Client: The target is a SLAP domain-containing protein from Virgibacillus, possibly just one domain: MQKLKFHPAWERTLSAKDRTQIESIFQDSKLSSEEQIQFTPVWQATNYKKELLITVLIHNTGKTAFTFDNQKMAYTQNGETIAESTFTLPVSIHEQTSMPWTFIFPTGSFSKKETYHSGTLAMKDF

The starting nanobody is: QVQLQESGGGLVQPGGSLRLSCAASGTISDTQILGWYRQAPGKERELVASILVDERTGYAESVEGRFTISRDNVKNTLYLQMNSLKPEDTAMYYCRDLFSDSWGQGTQVTVSS

Here is the predicted structure of the unmutated complex.
Amino acid sequence: MQKLKFHPAWERTLSAKDRTQIESIFQDSKLSSEEQIQFTPVWQATNYKKELLITVLIHNTGKTAFTFDNQKMAYTQNGETIAESTFTLPVSIHEQTSMPWTFIFPTGSFSKKETYHSGTLAMKDF
Amino acid sequence: QVQLQESGGGLVQPGGSLRLSCAASGTISDTQILGWYRQAPGKERELVASILVDERTGYAESVEGRFTISRDNVKNTLYLQMNSLKPEDTAMYYCRDLFSDSWGQGTQVTVSS
């Protein structure tokens, strides 16, 4: 059975409101059995360096842990790729576990014209 | 791996204020979560404040409203502003990347009249 699990540090940092929102998003997530790794959007923000911060639930619906190691990722809105980068995460995602994570896309890797409300994060290139 | 060094501890009277600094050897702007721990004599280390990469913050109940964590990504420095200090805040304070396995030397805070 798929489980939502916060890293302890995330759990301590989240307000009750933010935790409830993430729990609701997890419960409403429609997960496919055909993809081991899937993403559900949670938040989007921009930092002072104008980097794009995409917070998602990472879902591992598989039977083995998954590790992001130089994994190419793209963020798409309205059929347009607005950001691309590669990521190595310091943690593995355990089997049948969902976990929040923020992916940071560098300045210049995204469209500058945008009242985008949500988009789709996906792994690319194999 | 970011190396972190604590400073700014000292002796302060109850009700006083102190600002701890945590200098990083590398970029902290893309670190998922940074935090301050403390360890009082005879106690286990406890996380007292944390800050996510999108600057959401969290605090232990014992320090909420009195302590403020912040980060200066330009200076690669994490801060802990401690106000209304109490004797029970006396501890060794450590800053840390919460995904790291290592601990620095810490900085001592002593609250005593």

Where do they meet?

Consultant: The site spans the target's helical residues A9, R12, T13 and D18, strand residues including W43 and W101, and nearby loops. All structures and binding effects here are predicted from modelled interfaces, not measured. Numbering is sequential along each chain, and each step changes the binder, starting from the best design so far.

Client: How would binding shift with G58K and F99L?

Consultant: It would likely weaken. Binder G58 grazes target R12 and T13, while F99 in CDR3 rests against target H7, P90, V91 and W101. The variant has no reliable pose, leaving the cause unclear.

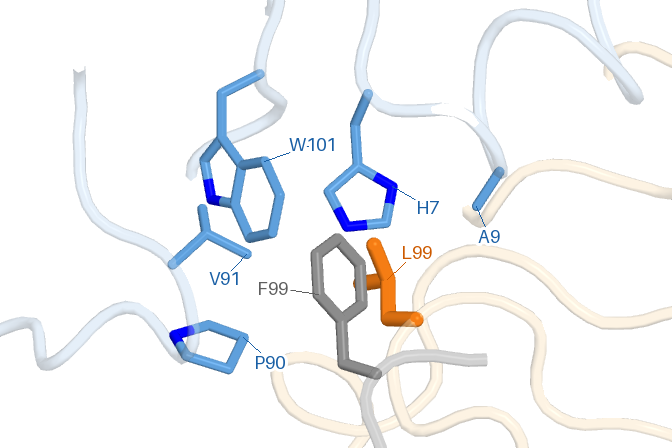
F99L near target H7 and W101, with the old side chain gray, the new orange and target residues blue. Throughout, dashed lines are the polar contacts of just the one model drawn; the text follows the consensus of the predictions, so the two can differ.

Client: Do D30E and R56T improve binding?

Consultant: No, predicted binding is much worse, with no dependable pose. Binder D30 hardly reaches the target, but R56 in CDR2 forms a salt bridge with target D18 and lies against W43. Threonine's lack of charge and reach may be the problem.

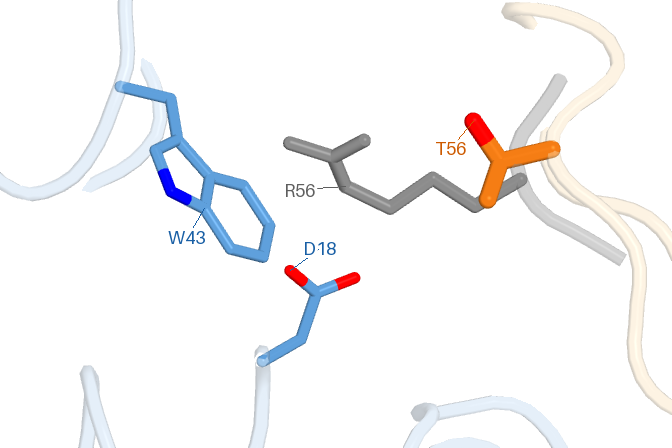
R56T, overlaid on the earlier pose, near target D18 and W43.

Client: Are S50L and L98I expected to increase affinity?

Consultant: No, a large decrease is expected, and the pose is uncertain. Binder S50 hydrogen-bonds to target T13, which leucine's side chain cannot do. Isoleucine may also fit differently where L98 meets target A9.

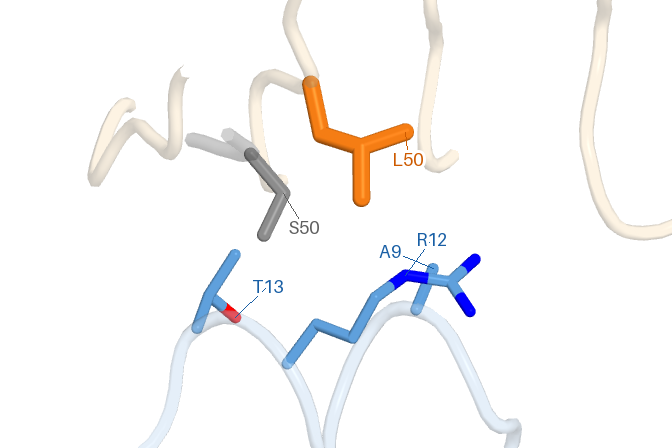
S50L near target A9, R12 and T13.

Client: After L52M and D54I, does binding go down?

Consultant: No, it is predicted to rise, so both stay. In CDR2, M52 keeps target W10 and trades T13 for L14. Where D54 only skims the target, I54 nestles against its W43, Q44, A45 and L53. A hydrophobic side chain plausibly suits this largely nonpolar patch better than a charge, though either change could contribute.

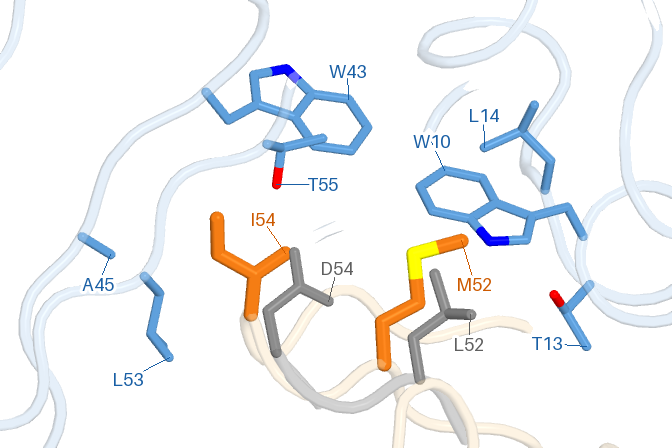
D54I and L52M near target W10, L14, W43 and L53.

Client: Which way do R56G and F99L push binding?

Consultant: Sharply downward in the prediction, without a trustworthy pose. Glycine removes the salt bridge to target D18, and leucine replaces the ring against target H7, A9 and W101. Either could matter.

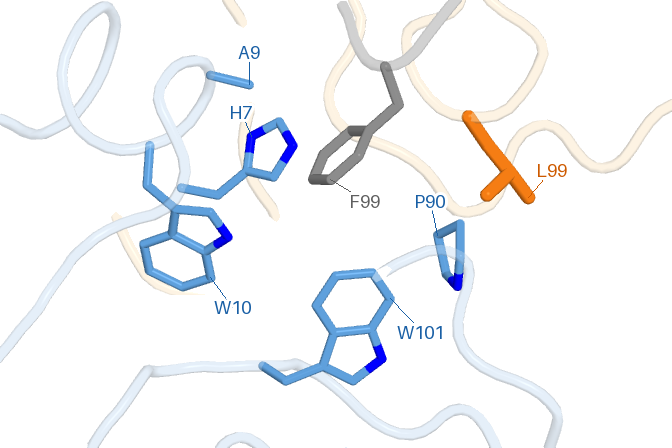
F99L, overlaid on the earlier pose, near target H7, A9 and W101.

Client: What would D30E and R56Y do?

Consultant: Binding would probably weaken greatly, and no clear pose emerges. Binder position 30 stays negative, having sat near target E51. Tyrosine might cover target W43, but cannot replace arginine's charge at D18.

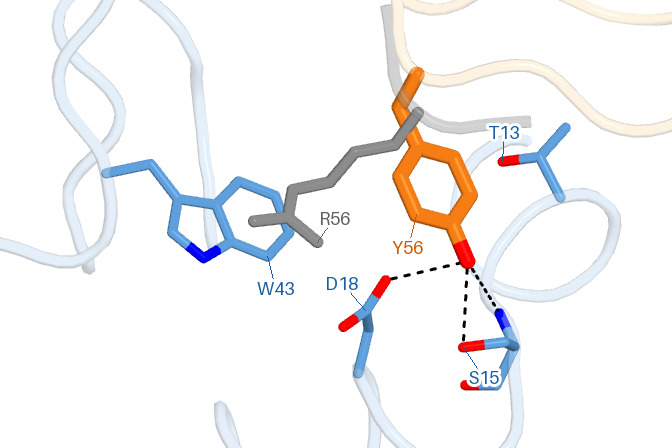
R56Y near target D18 and W43.

Client: Do S29N and L98Y help?

Consultant: No, predicted binding is far worse. Binder S29 in CDR1 hydrogen-bonds to target K49 and E51, and L98 touches target A9. Both replacements are larger, but without a credible pose, crowding is only a guess.

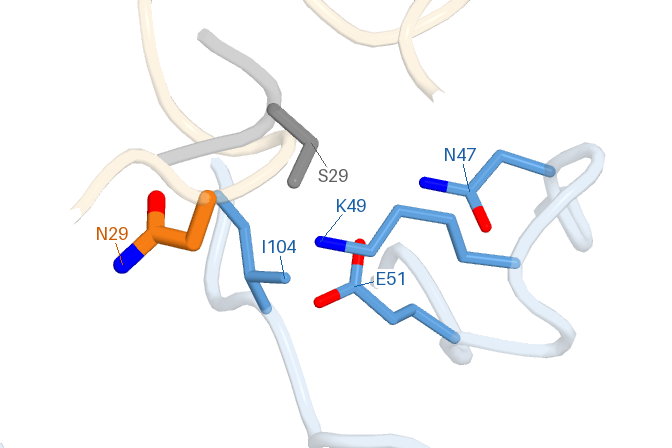
S29N, overlaid on the earlier pose, near target K49 and E51.

Client: Should T31E and S100E increase affinity?

Consultant: Yes, an increase is expected, and both carry forward. Neither position holds a steady target contact before or after, so contacts don't explain the gain.

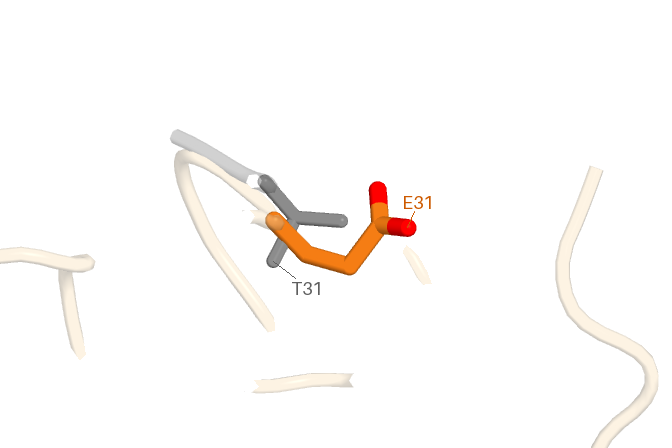
T31E, with no target residue close enough to draw.

Client: Does binding drop after I54G and G58N?

Consultant: Yes, it is predicted to drop. Binder N58 gains a hydrogen bond to target T13's backbone, but G54 gives up the packing around target W43 and merely brushes L53. That loss probably outweighs the gain.

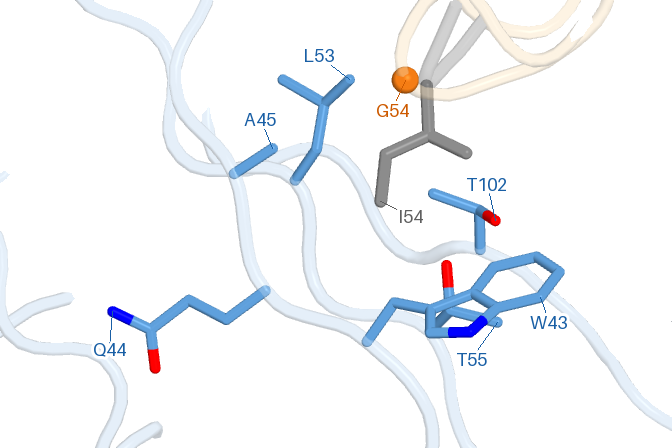
I54G near target W43, A45 and L53.

Client: Where do S29T and I54A take binding?

Consultant: Far downward, by prediction. Binder T29 loses serine's hydrogen bond to target K49, and alanine seems too short for the hydrophobic patch, only grazing target A45 and L53.

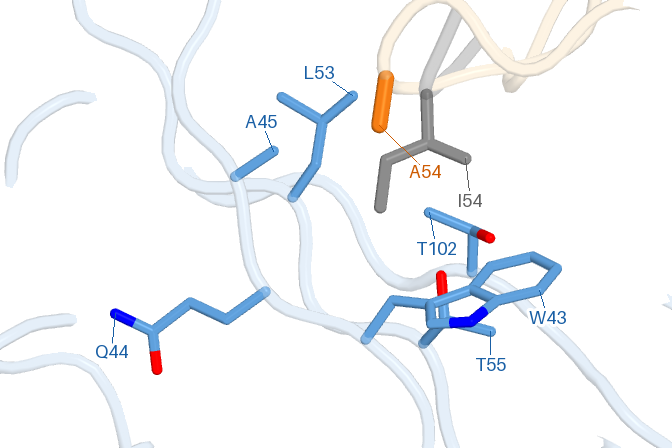
I54A near target W43, A45 and L53.

Client: How would binding respond to I54F and E100K?

Consultant: It would likely weaken greatly, with no reliable pose. Phenylalanine may fit poorly where isoleucine meets target W43 and L53. Binder position 100 also reverses charge, though it has no steady contact to lose.

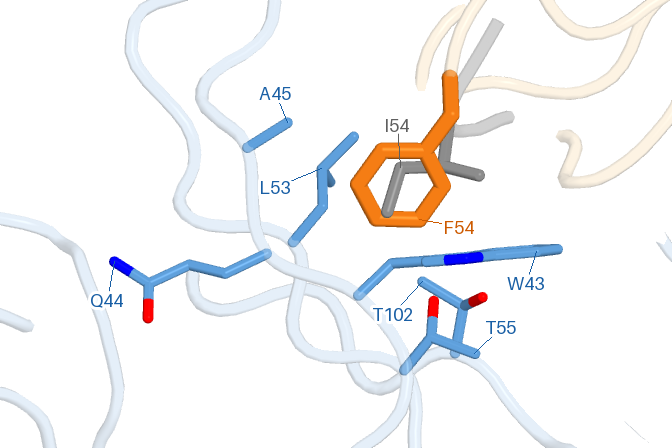
I54F near target W43, A45 and L53.

Client: Do Q32M and S50Y improve things?

Consultant: No, modelled binding is much worse and the pose unresolved. Methionine cannot make binder Q32's side-chain hydrogen bonds, and Q32 bonds to target T102's backbone. Tyrosine may be too bulky where S50 meets target T13.

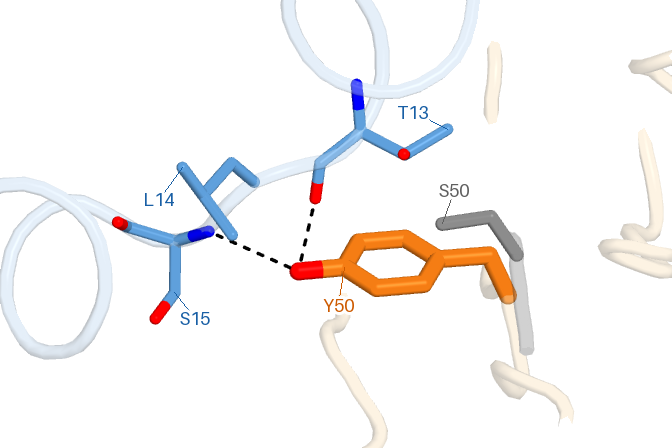
S50Y near target T13, L14 and S15.

Client: Is higher affinity expected from S29Y and I54Q?

Consultant: No, a steep decrease is expected. Tyrosine may disrupt binder S29's bond to target K49, and glutamine brings a polar group to the hydrophobic patch. The pose is too uncertain to confirm either.

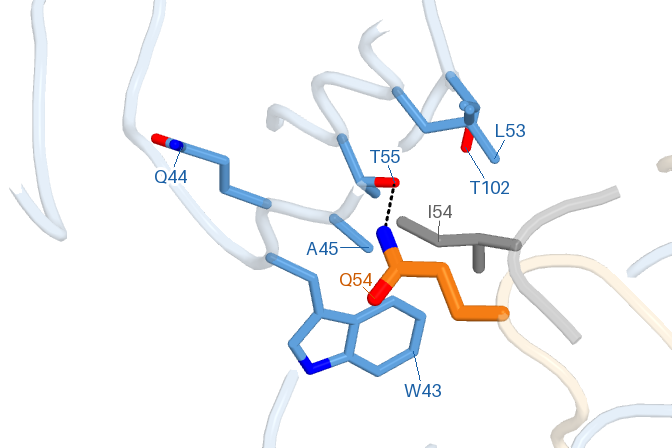
I54Q near target W43, A45 and L53.

Client: After G58N and L98F, does binding fall?

Consultant: No, it rises in the prediction, and both are kept. Binder N58 again bonds to target T13's backbone and lies along T13, L14 and S15, this time with I54 intact. F98 extends leucine's contact with target A9 to R12 and T13. Fuller coverage of the helix probably helps, although binder Q32 loses its bond to target T102.

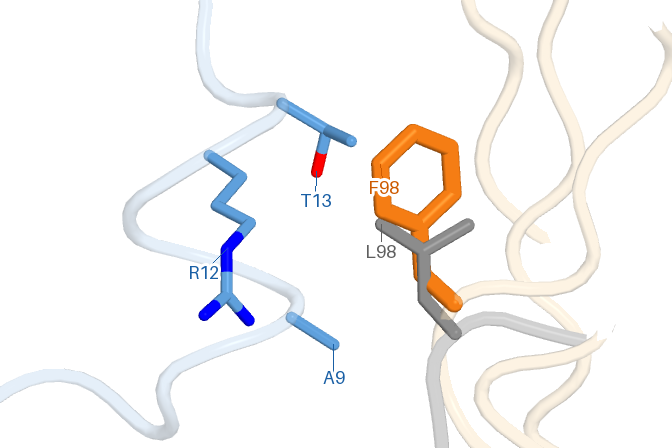
L98F near target A9, R12 and T13.

Client: In which direction do I54F and N58Q move binding?

Consultant: Steeply downward, as modelled. Binder F54 reaches more of the target, adding Q44 and T55, but the longer Q58 loses the bond to target T13's backbone, as does binder S50. The extra contact evidently fails to compensate.

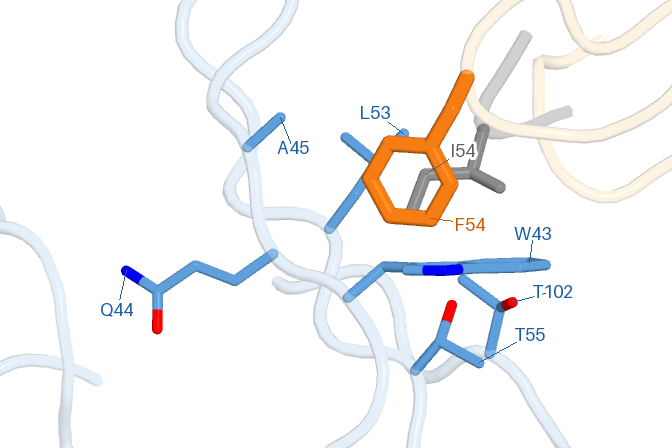
I54F near target W43, Q44 and T55.

Client: How would I54V and T57S affect binding?

Consultant: It would probably weaken. The shorter V54 keeps target W43 and L53 but loses A45. Binder position 57 only skims target S15 either way, making valine the likelier cause.

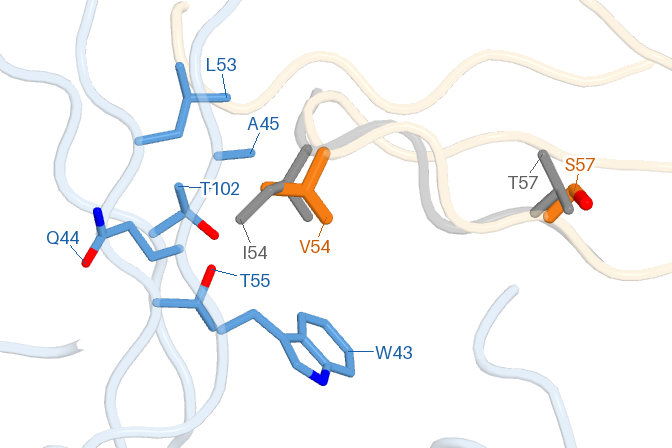
I54V and T57S, with target W43, A45 and L53.

Client: Do I33H and M52K strengthen binding?

Consultant: No, predicted binding is far worse. Both new residues hydrogen-bond to target T13, but binder N58 loses its own bond there. Burying polar groups beside target A9 and W10, in place of hydrophobic ones, may cost more than the new bonds return.

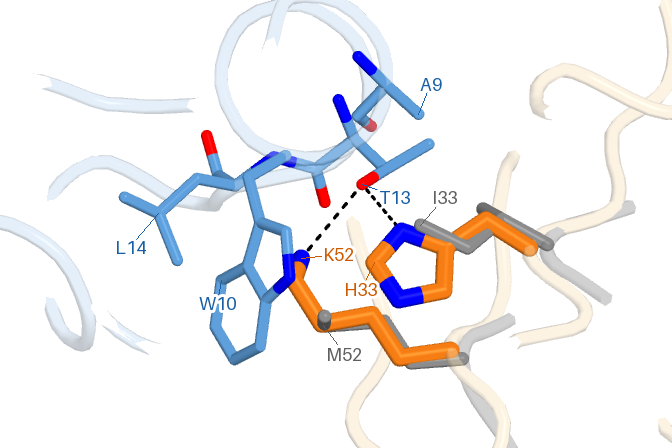
I33H and M52K near target A9, W10 and T13.

Client: Are E31A and F99L expected to raise affinity?

Consultant: No, little change is expected, and neither is kept. A31 loses the contacts E31 now has with target W101 and T102, while L99 keeps target H7 and W101 but loses A9. Binder S29 and Q32 regain contacts, perhaps compensating. F99L's earlier partners may therefore explain those declines.

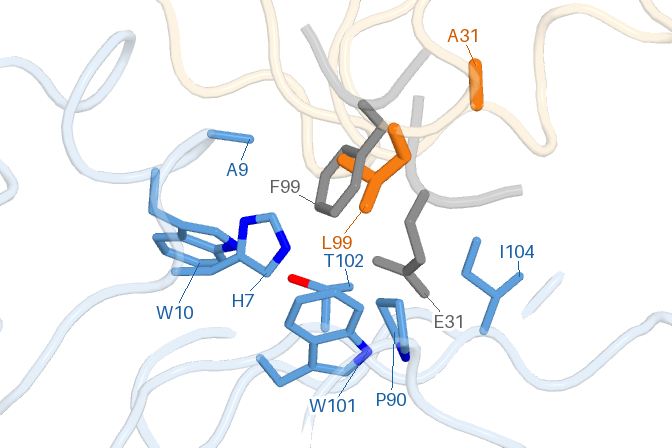
F99L and E31A near target H7, W101 and T102.

Client: Does binding decline after E31H and S50L?

Consultant: Yes, a large decline is predicted. Binder H31 gains a hydrogen bond to target T102's backbone, but L50 loses serine's bond to T13, and binder N58 loses its packing along target T13 to S15. Leucine may crowd that region.

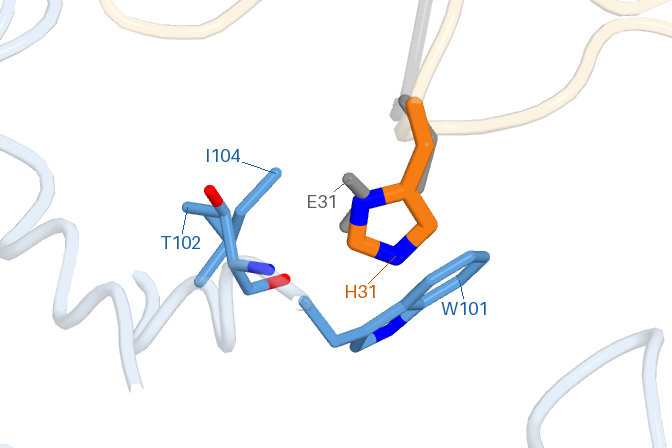
E31H near target W101, T102 and I104.

Client: Which design comes out best overall?

Consultant: The one carrying T31E, L52M, D54I, G58N, L98F and S100E, with a confidently modelled interface and far better predicted binding than the start: QVQLQESGGGLVQPGGSLRLSCAASGTISDEQILGWYRQAPGKERELVASIMVIERTNYAESVEGRFTISRDNVKNTLYLQMNSLKPEDTAMYYCRDFFEDSWGQGTQVTVSS

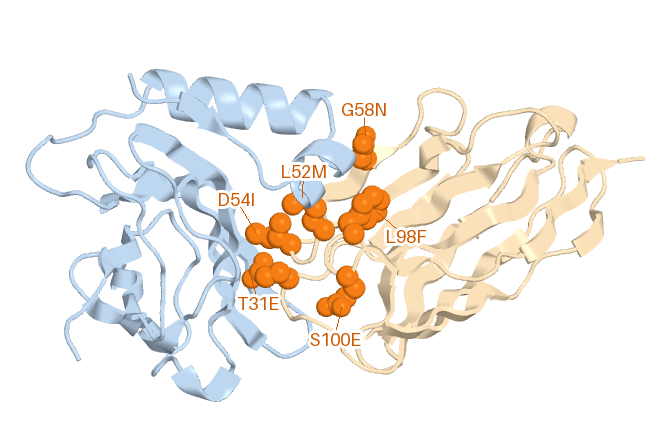
The final complex, with the target pale blue, the binder pale orange and changed side chains as orange spheres.

Client: What does this target want from a binder?

Consultant: The predictions favor a medium-sized hydrophobic side chain, best isoleucine, at binder 54 against target W43, A45 and L53, and arginine at 56 for target D18. Around the target's A9 to T13 helix, they favor small polar S50 and N58 bonding to the backbone, with hydrophobic I33, M52 and F98. Binder F99 covers target H7 and W101, though leucine seems tolerable, and framework N73 and V74 hold target Y48. Glutamates at binder 31 and 100 are favored together, for unclear reasons.

The predictions disfavor losing the charge at binder 56, adding bulk at 50, putting polar groups at 33 and 52, and making 54 smaller, polar or aromatic. Since all changes come in pairs, these individual preferences remain inferences.